Q: The target is cytokinin riboside 5'-monophosphate phosphoribohydrolase, from bacteria: MDKQTTITLKKVCVYCASSDQCDQVYKEAAFEVGSQLAKNGVSIVYGGSSSGLMGSLADGAIKHGGKITGILPEFLNSVERVHTGLDDLIFVKDLHERKRLMIEGVDGVVSLPGGTGTFEELLEAMTWKRLGLYLNPIILVNTKNYFEPLIQLIEKAITERFLTPDQRQIFKIINFPGELISILKNNN

The starting design is a 67-residue minibinder: QYRRFRLGPVGKNPRAQRALQRLFQLLQQLRQNPDPEYPEEEQALEEFFRERGFPDLFEFLRKIFRQ

Predicted starting complex, target first:
């Protein structure tokens, strides 16, 4: 029996920063991720912001006719930054519900660069996958080798026996957005 | 609990996008000044979304300002 499964790629969630001050190369990669997903008929769930990588991601998807859903907390200290061009808006009461809804029913998790909020989301998804609660791909978009320190920390955890060697396979790395669709569809 | 608003084609309409952007800006102003008189613009935005079948979105967003 062939154990390899073909992933039906209909929906992914994307974790990324909303800050505006980063290098433009990060925003360009986010835009291209949104574009690639939209061109391939893949809907997107994300944090709902119009700023930074979040904004670039959404703009790329919208430009290519993609479906995109924003999930936002009701405590909107930055209300004017909500992206107004989305297909769906979901408001949640807390960040735990936000993370739960972002990953619910997705065929893939994609992380672009970001700060501690992005790291928290990414590490929770990795933990869910280690525990068998999430079974689909987790992909890091490693623009400018942004994730190299995190990768090295995970490898050190394996060396120090806090993780097993097979747990390195929980996530995959791509360097360019053009690699994304292929890696999401080919779960080996 | 969560509340979902499916905008569909309305979310792609530039007038609707500008109206929603203005609504978020107004709500931010009202949060910073909790007891101002509602401006004529707020009434126009309410009617805009009511006419397009989204009175619940306007009402919901106004209510979360009060938290």
């Amino acid at each position: 029996m062939d154990k390899q499964t073909t992933i039906t790629l209909k929906k992914v969630c994307v974790y990324c920063a909303s800050s505006d001050q980063c290098d433009q190369v990060y925003k360009e990669a986010a835009f291209e991720v949104g574009s690639q997903l939209a061109k391939n008929g893949v809907s997107i769930v994300y944090g709902g912001s119009s700023s930074g990588l979040m904004g670039s991601l959404a703009d790329g998807a919208i430009k290519h006719g993609g479906k995109i859903t924003g999930i936002l907390p009701e405590f909107l200290n930055s209300v004017e930054r909500v992206h107004t061009g989305l297909d769906d808006l979901i408001f949640v009461k807390d960040l735990h519900e936000r993370k739960r809804l972002m990953i619910e029913g997705v065929d893939g998790v994609v992380s672009l660069p970001g700060g501690t909020g992005t790291f928290e989301e990414l590490l929770e998804a990795m933990t869910w996958k280690r525990l068998g609660l999430y079974l689909n791909p987790i992909i890091l978009v490693n623009t400018k080798n942004y994730f190299e320190p995190l990768i090295q920390l995970i490898e050190k955890a394996i060396t120090e026996r806090f993780l097993t060697p097979d747990q390195r396979q929980i996530f995959k790395i791509i360097n360019f957005p053009g690699e994304l669709i292929s890696i999401l569809k080919n779960n080996n | 609990q969560y509340r979902r608003f499916r905008l569909g084609p309305v979310g792609k309409n530039p007038r609707a996008q500008r109206a929603l952007q203005r609504l978020f800006q107004l709500l931010q102003q009202l949060r910073q000044n909790p007891d101002p008189e509602y401006p004529e613009e707020e009434q126009a935005l309410e009617e805009f979304f009511r006419e397009r079948g989204f009175p619940d979105l306007f009402e919901f967003l106004r209510k979360i300002f009060r938290q």

How does it sit?

A: All structures and binding outcomes here come from computed models of the complex rather than measurements. The binder's strand and following loop form backbone hydrogen bonds with target F91, L89 and D87. Binder R4 and K12 make salt bridges with target D88 and D87, respectively. Its first helix covers target V82 and T84, and its third meets target E74 and F91. Each step alters the best design so far, called the template.

Q: Binder R31, in the first helix, has no steady contact, and terminal Q67 grazes target E74. Does R31F/Q67L reduce binding?

A: Yes, predicted binding falls sharply. No reliable pose emerges, so contacts cannot explain why.

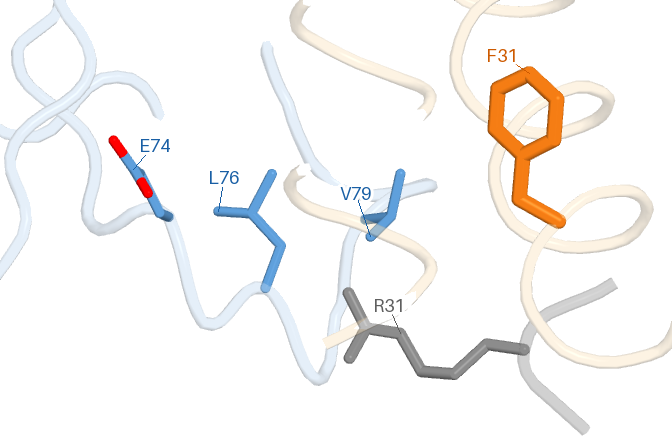
R31F overlaid on the template's pose, with the old side chain gray, the new one orange and target E74, L76 and V79 blue. Each close-up shows one of several predicted models, with close polar atoms joined by dashes; the description keeps to bonds found in a majority of the models.

Q: In the first helix, L20 rests on target T84, and F24 on V82 and T84. After L20T/F24V, does the binder bind more or less avidly?

A: Less avidly, the prediction suggests, and its placement is uncertain. Smaller, beta-branched side chains may cover this target loop poorly and suit a helix less well.

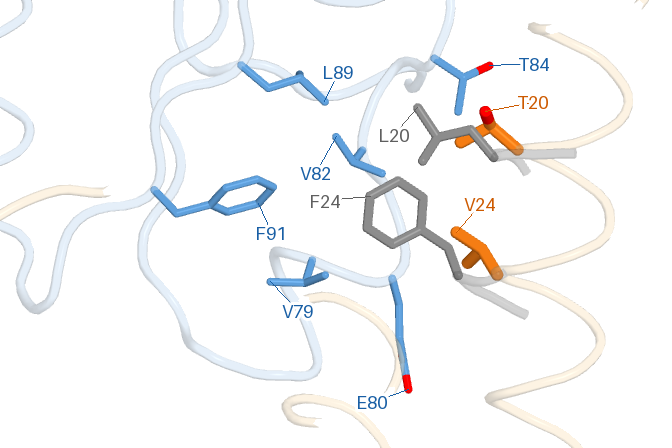
L20T/F24V beside target V82, T84, L89 and F91.

Q: Binder Y2, just before the strand, touches target I90, V92 and L101, while strand residue R6 lies against target D88. Could Y2Q/R6E cost some grip?

A: Yes, the modelled grip loosens. Q2 keeps target I90 and L101 but loses V92, and E6 puts negative charge near target D88. Either could contribute.

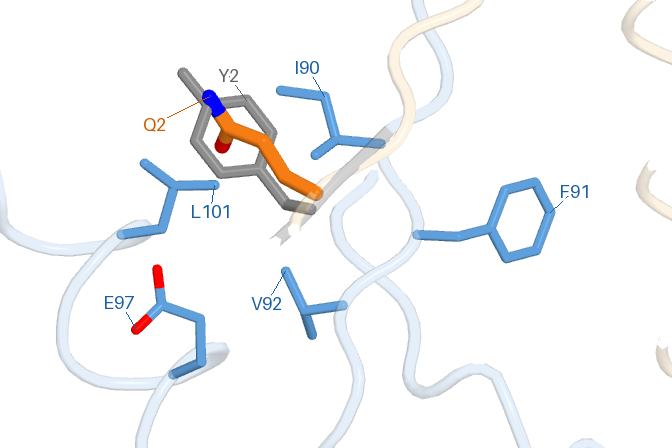
Y2Q beside target I90, V92 and L101.

Q: First-helix Q28 skims target N77 and V79, and third-helix I64 meets target E74. How does Q28L/I64L affect affinity?

A: There is no discernible effect on predicted affinity, so the template stays. L28 brushes target N77 and S78, while L64 still meets target E74, apparently standing in for isoleucine.

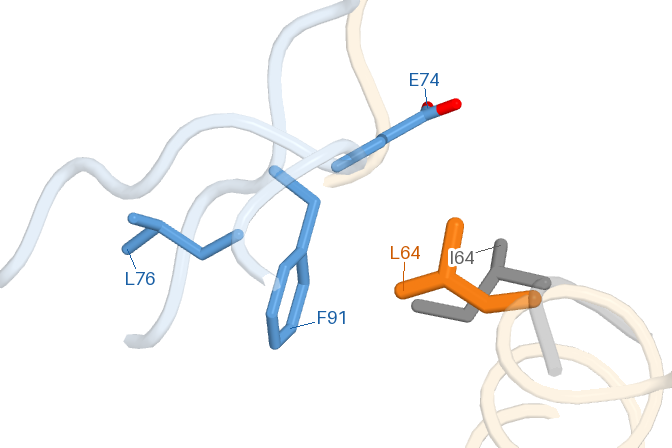
I64L beside target E74, L76 and F91.

Q: Binder Y2 covers the target's hydrophobic I90, V92 and L101, and I64 adjoins target E74. Does Y2Q/I64H reduce binding?

A: Yes, computed binding drops steeply, with no dependable pose. Both swaps plausibly weaken nonpolar packing, but their effects cannot be separated.

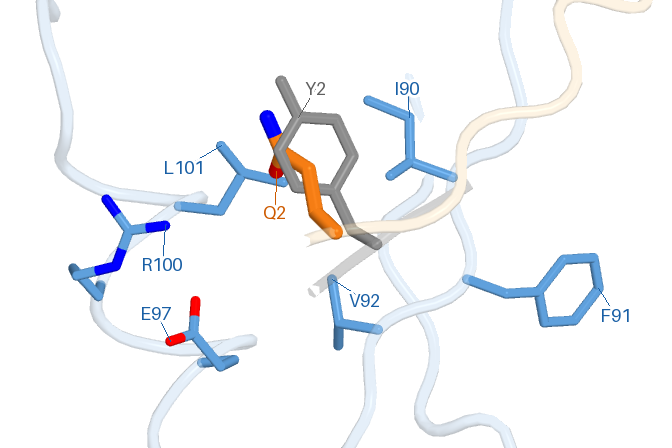
Y2Q near target I90, V92, R100 and L101.

Q: Binder loop residue G11 grazes target T84, against which helical L20 rests. After G11S/L20F, is binding more or less avid?

A: More avid, by prediction, and this becomes the template. S11 touches target G85 and hydrogen-bonds to the backbone of target L86, while F20 covers T84. Binder K12 gains a bond to target G85's backbone, and binder R31 and I64 reach target L76 and V79, respectively, though binder Q17 loses its packing. An anchored loop and a broader side chain may both help.

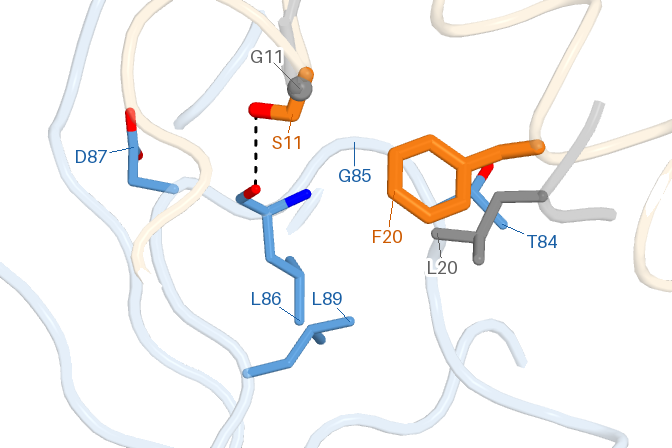
G11S/L20F beside target T84, G85 and L86.

Q: Binder Y2 still lies on target I90, V92 and L101, while loop residue D35 has no steady partner. Could Y2P/D35T cost some grip?

A: No, the predicted grip tightens, and both swaps join the template. P2 touches target V92, E97 and L101; T35 has no lasting contact. Proline may stiffen the strand's entrance while keeping the V92 contact that glutamine loses, though an indirect effect of T35 is possible.

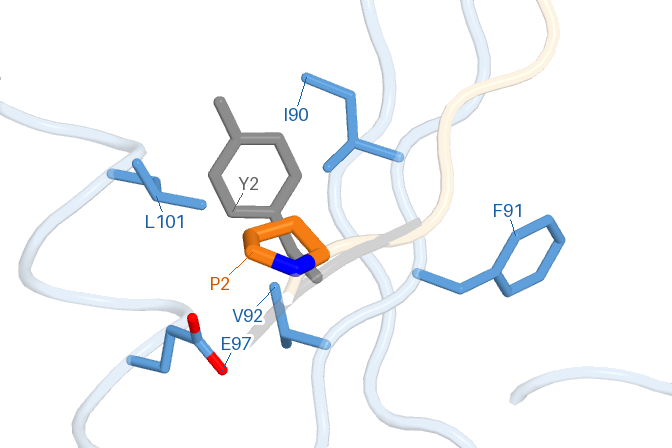
Y2P beside target V92, E97 and L101.

Q: Strand residue R3 pairs its backbone with target F91, and first-helix Q21 now has no steady contact. What does R3V/Q21A do to affinity?

A: Predicted affinity increases, giving a new template. V3 keeps the backbone bond, and A21 stays off the interface. Binder Q17 now packs against and hydrogen-bonds to target T84, while P2 loses target E97. Valine favors strands and alanine helices, so the pair may steady the binding shape.

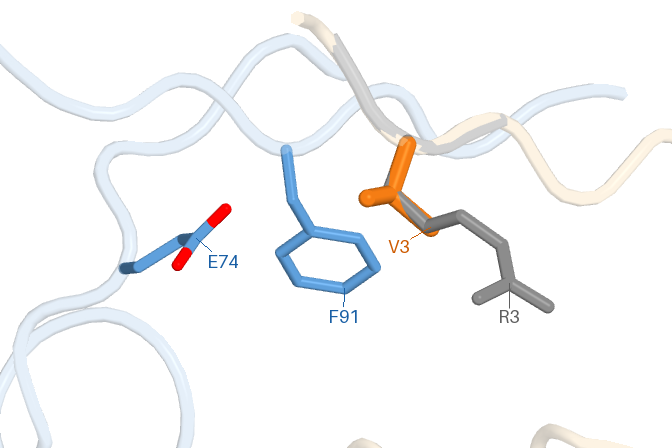
R3V beside target E74 and F91.

Q: Binder F24 covers target V82 and T84, and I64 touches target E74 and V79. Does F24Q/I64L reduce binding?

A: Yes, greatly in the prediction, leaving no trustworthy pose. Since I64L is tolerated alongside Q28L in the starting design, suspicion falls on losing the F24 ring.

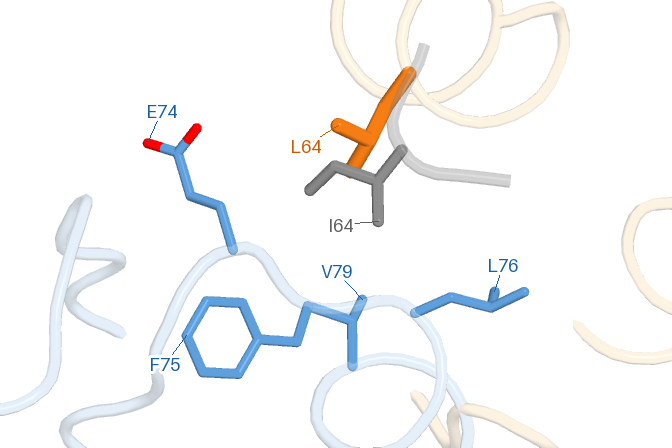
I64L overlaid on the template's pose, near target E74, L76 and V79.

Q: Next to F24, with its contacts to target V82 and T84, binder Q25 has no regular partner. After F24Q/Q25D, is binding more or less avid?

A: Far less avid, the model suggests, and the pose is unresolved. This again implicates lost hydrophobic cover, although aspartate could also weaken the helix.

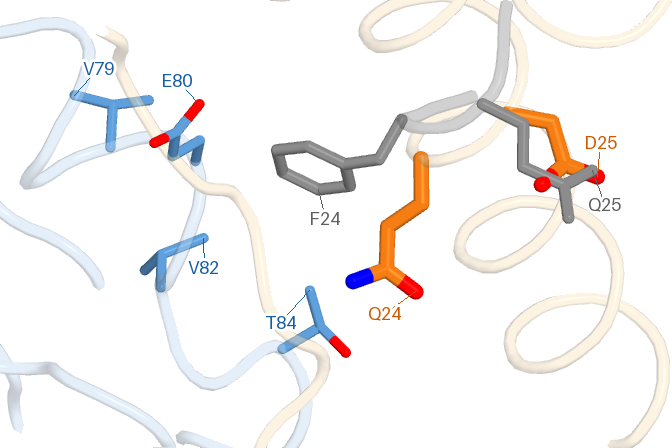
F24Q/Q25D overlaid on the template's pose, near target V82 and T84.

Q: Strand residue R4 forms a salt bridge with target D88 and leans on I90, while binder R31 meets target L76. Could R4Q/R31Y cost some grip?

A: Yes, the expected grip loosens drastically, with no reliable placement. Glutamine cannot preserve the salt bridge, a plausible cause, but tyrosine at binder position 31 may also fit poorly.

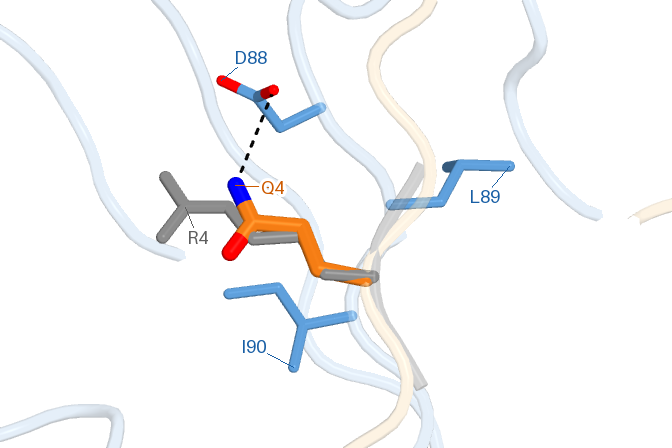
R4Q beside target D88, L89 and I90.

Q: Terminal Q1 brushes target K93. Strand residue F5 pairs with the backbone of target L89 and rests on F91. How does Q1W/F5M affect affinity?

A: Computed affinity decreases sharply, and the new contacts are uncertain. Flexible methionine may replace the aromatic packing poorly, though the added tryptophan could share the blame.

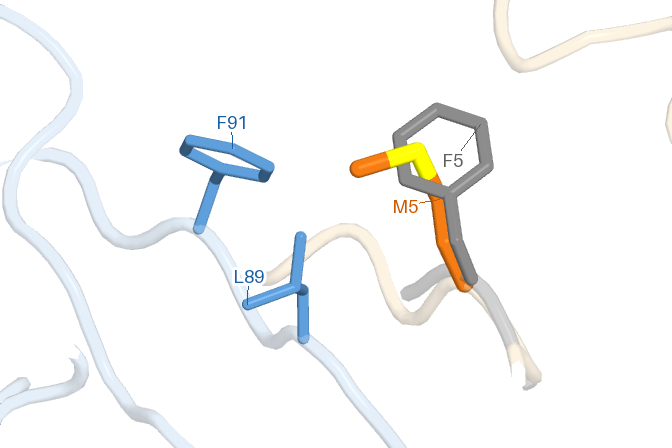
F5M beside target L89 and F91.

Q: Binder R6 now only skims target D87 and D88, and third-helix F60 lies on target E74 and F91. Does R6Y/F60Y reduce binding?

A: Yes, predicted binding is much weaker. Y6 remains marginal, while Y60 keeps its packing and adds a hydrogen bond to target E74. However, binder S11 and Q17 lose hydrogen bonds to target G85 and T84, respectively, which may outweigh that gain.

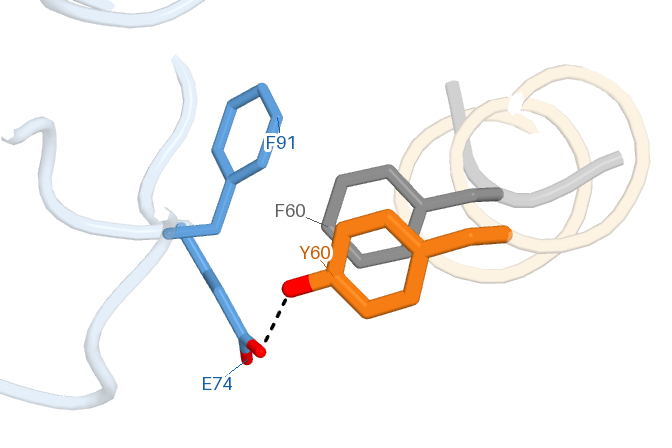
F60Y beside target E74 and F91.

Q: Loop residue K12 bonds to target G85's backbone and forms a salt bridge with D87, while binder R31 touches target L76. After K12N/R31F, is binding more or less avid?

A: Much less avid, by prediction, with no settled pose. Asparagine lacks lysine's charge and reach, but R31F also features in an earlier large loss, so either may matter.

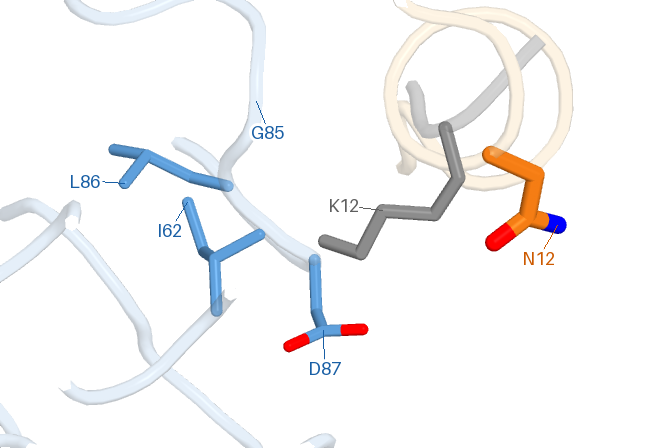
K12N beside target G85, L86 and D87.

Q: Binder R6 grazes target D87 and D88, and I64 sits against target E74 and V79. Could R6Q/I64T cost some grip?

A: Yes, the modelled grip loosens greatly. Q6 still grazes both aspartates, and T64 keeps target E74 but loses V79. Binder R4 loses its salt bridge, and S11 and K12 their bonds to target G85. Less positive charge and less hydrophobic bulk may together shift the binder.

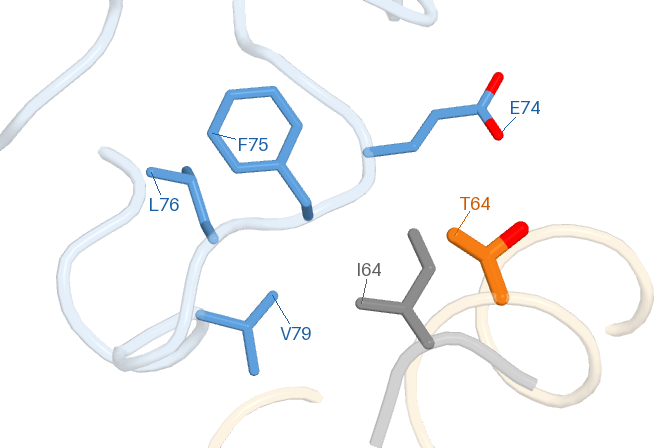
I64T beside target E74, L76 and V79.

Q: Which design comes out best overall?

A: The template carrying Y2P/R3V/G11S/L20F/Q21A/D35T, with a confidently modelled interface and far better predicted binding than the start: QPVRFRLGPVSKNPRAQRAFARLFQLLQQLRQNPTPEYPEEEQALEEFFRERGFPDLFEFLRKIFRQ

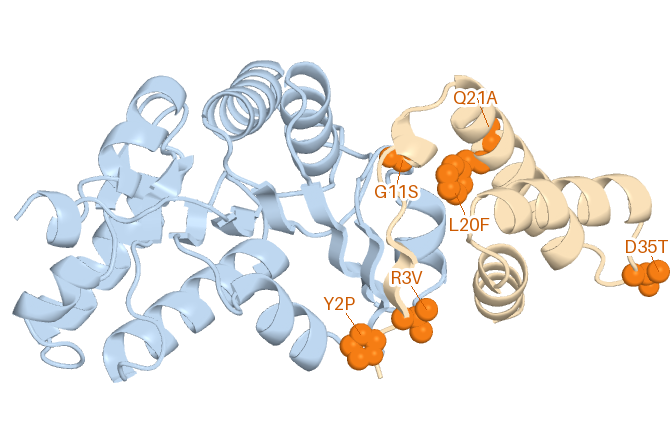
The final complex, with the target pale blue, the binder pale orange and side chains differing from the start as orange spheres.

Q: What does this target want from a binder?

A: The predictions favor backbone pairing along target D87 to F91, entered through binder P2 and V3, with aromatic F5 against target F91 and positive R4 and K12 facing target D88 and D87. Along the target's V82 to L86 loop, they favor hydrogen bonds from binder S11 and Q17 and aromatic cover from F20 and F24. Binder R31 meets target L76, while hydrophobic F60, I64 and F65 cover target F91 and the patch from E74 to E80.

They disfavor designs that shrink binder F24 or make it polar, put polar residues at position 64, remove the positive charges at 4, 6 or 12, or place aromatics at 31. Because the swaps come in pairs, each single-position preference remains an inference.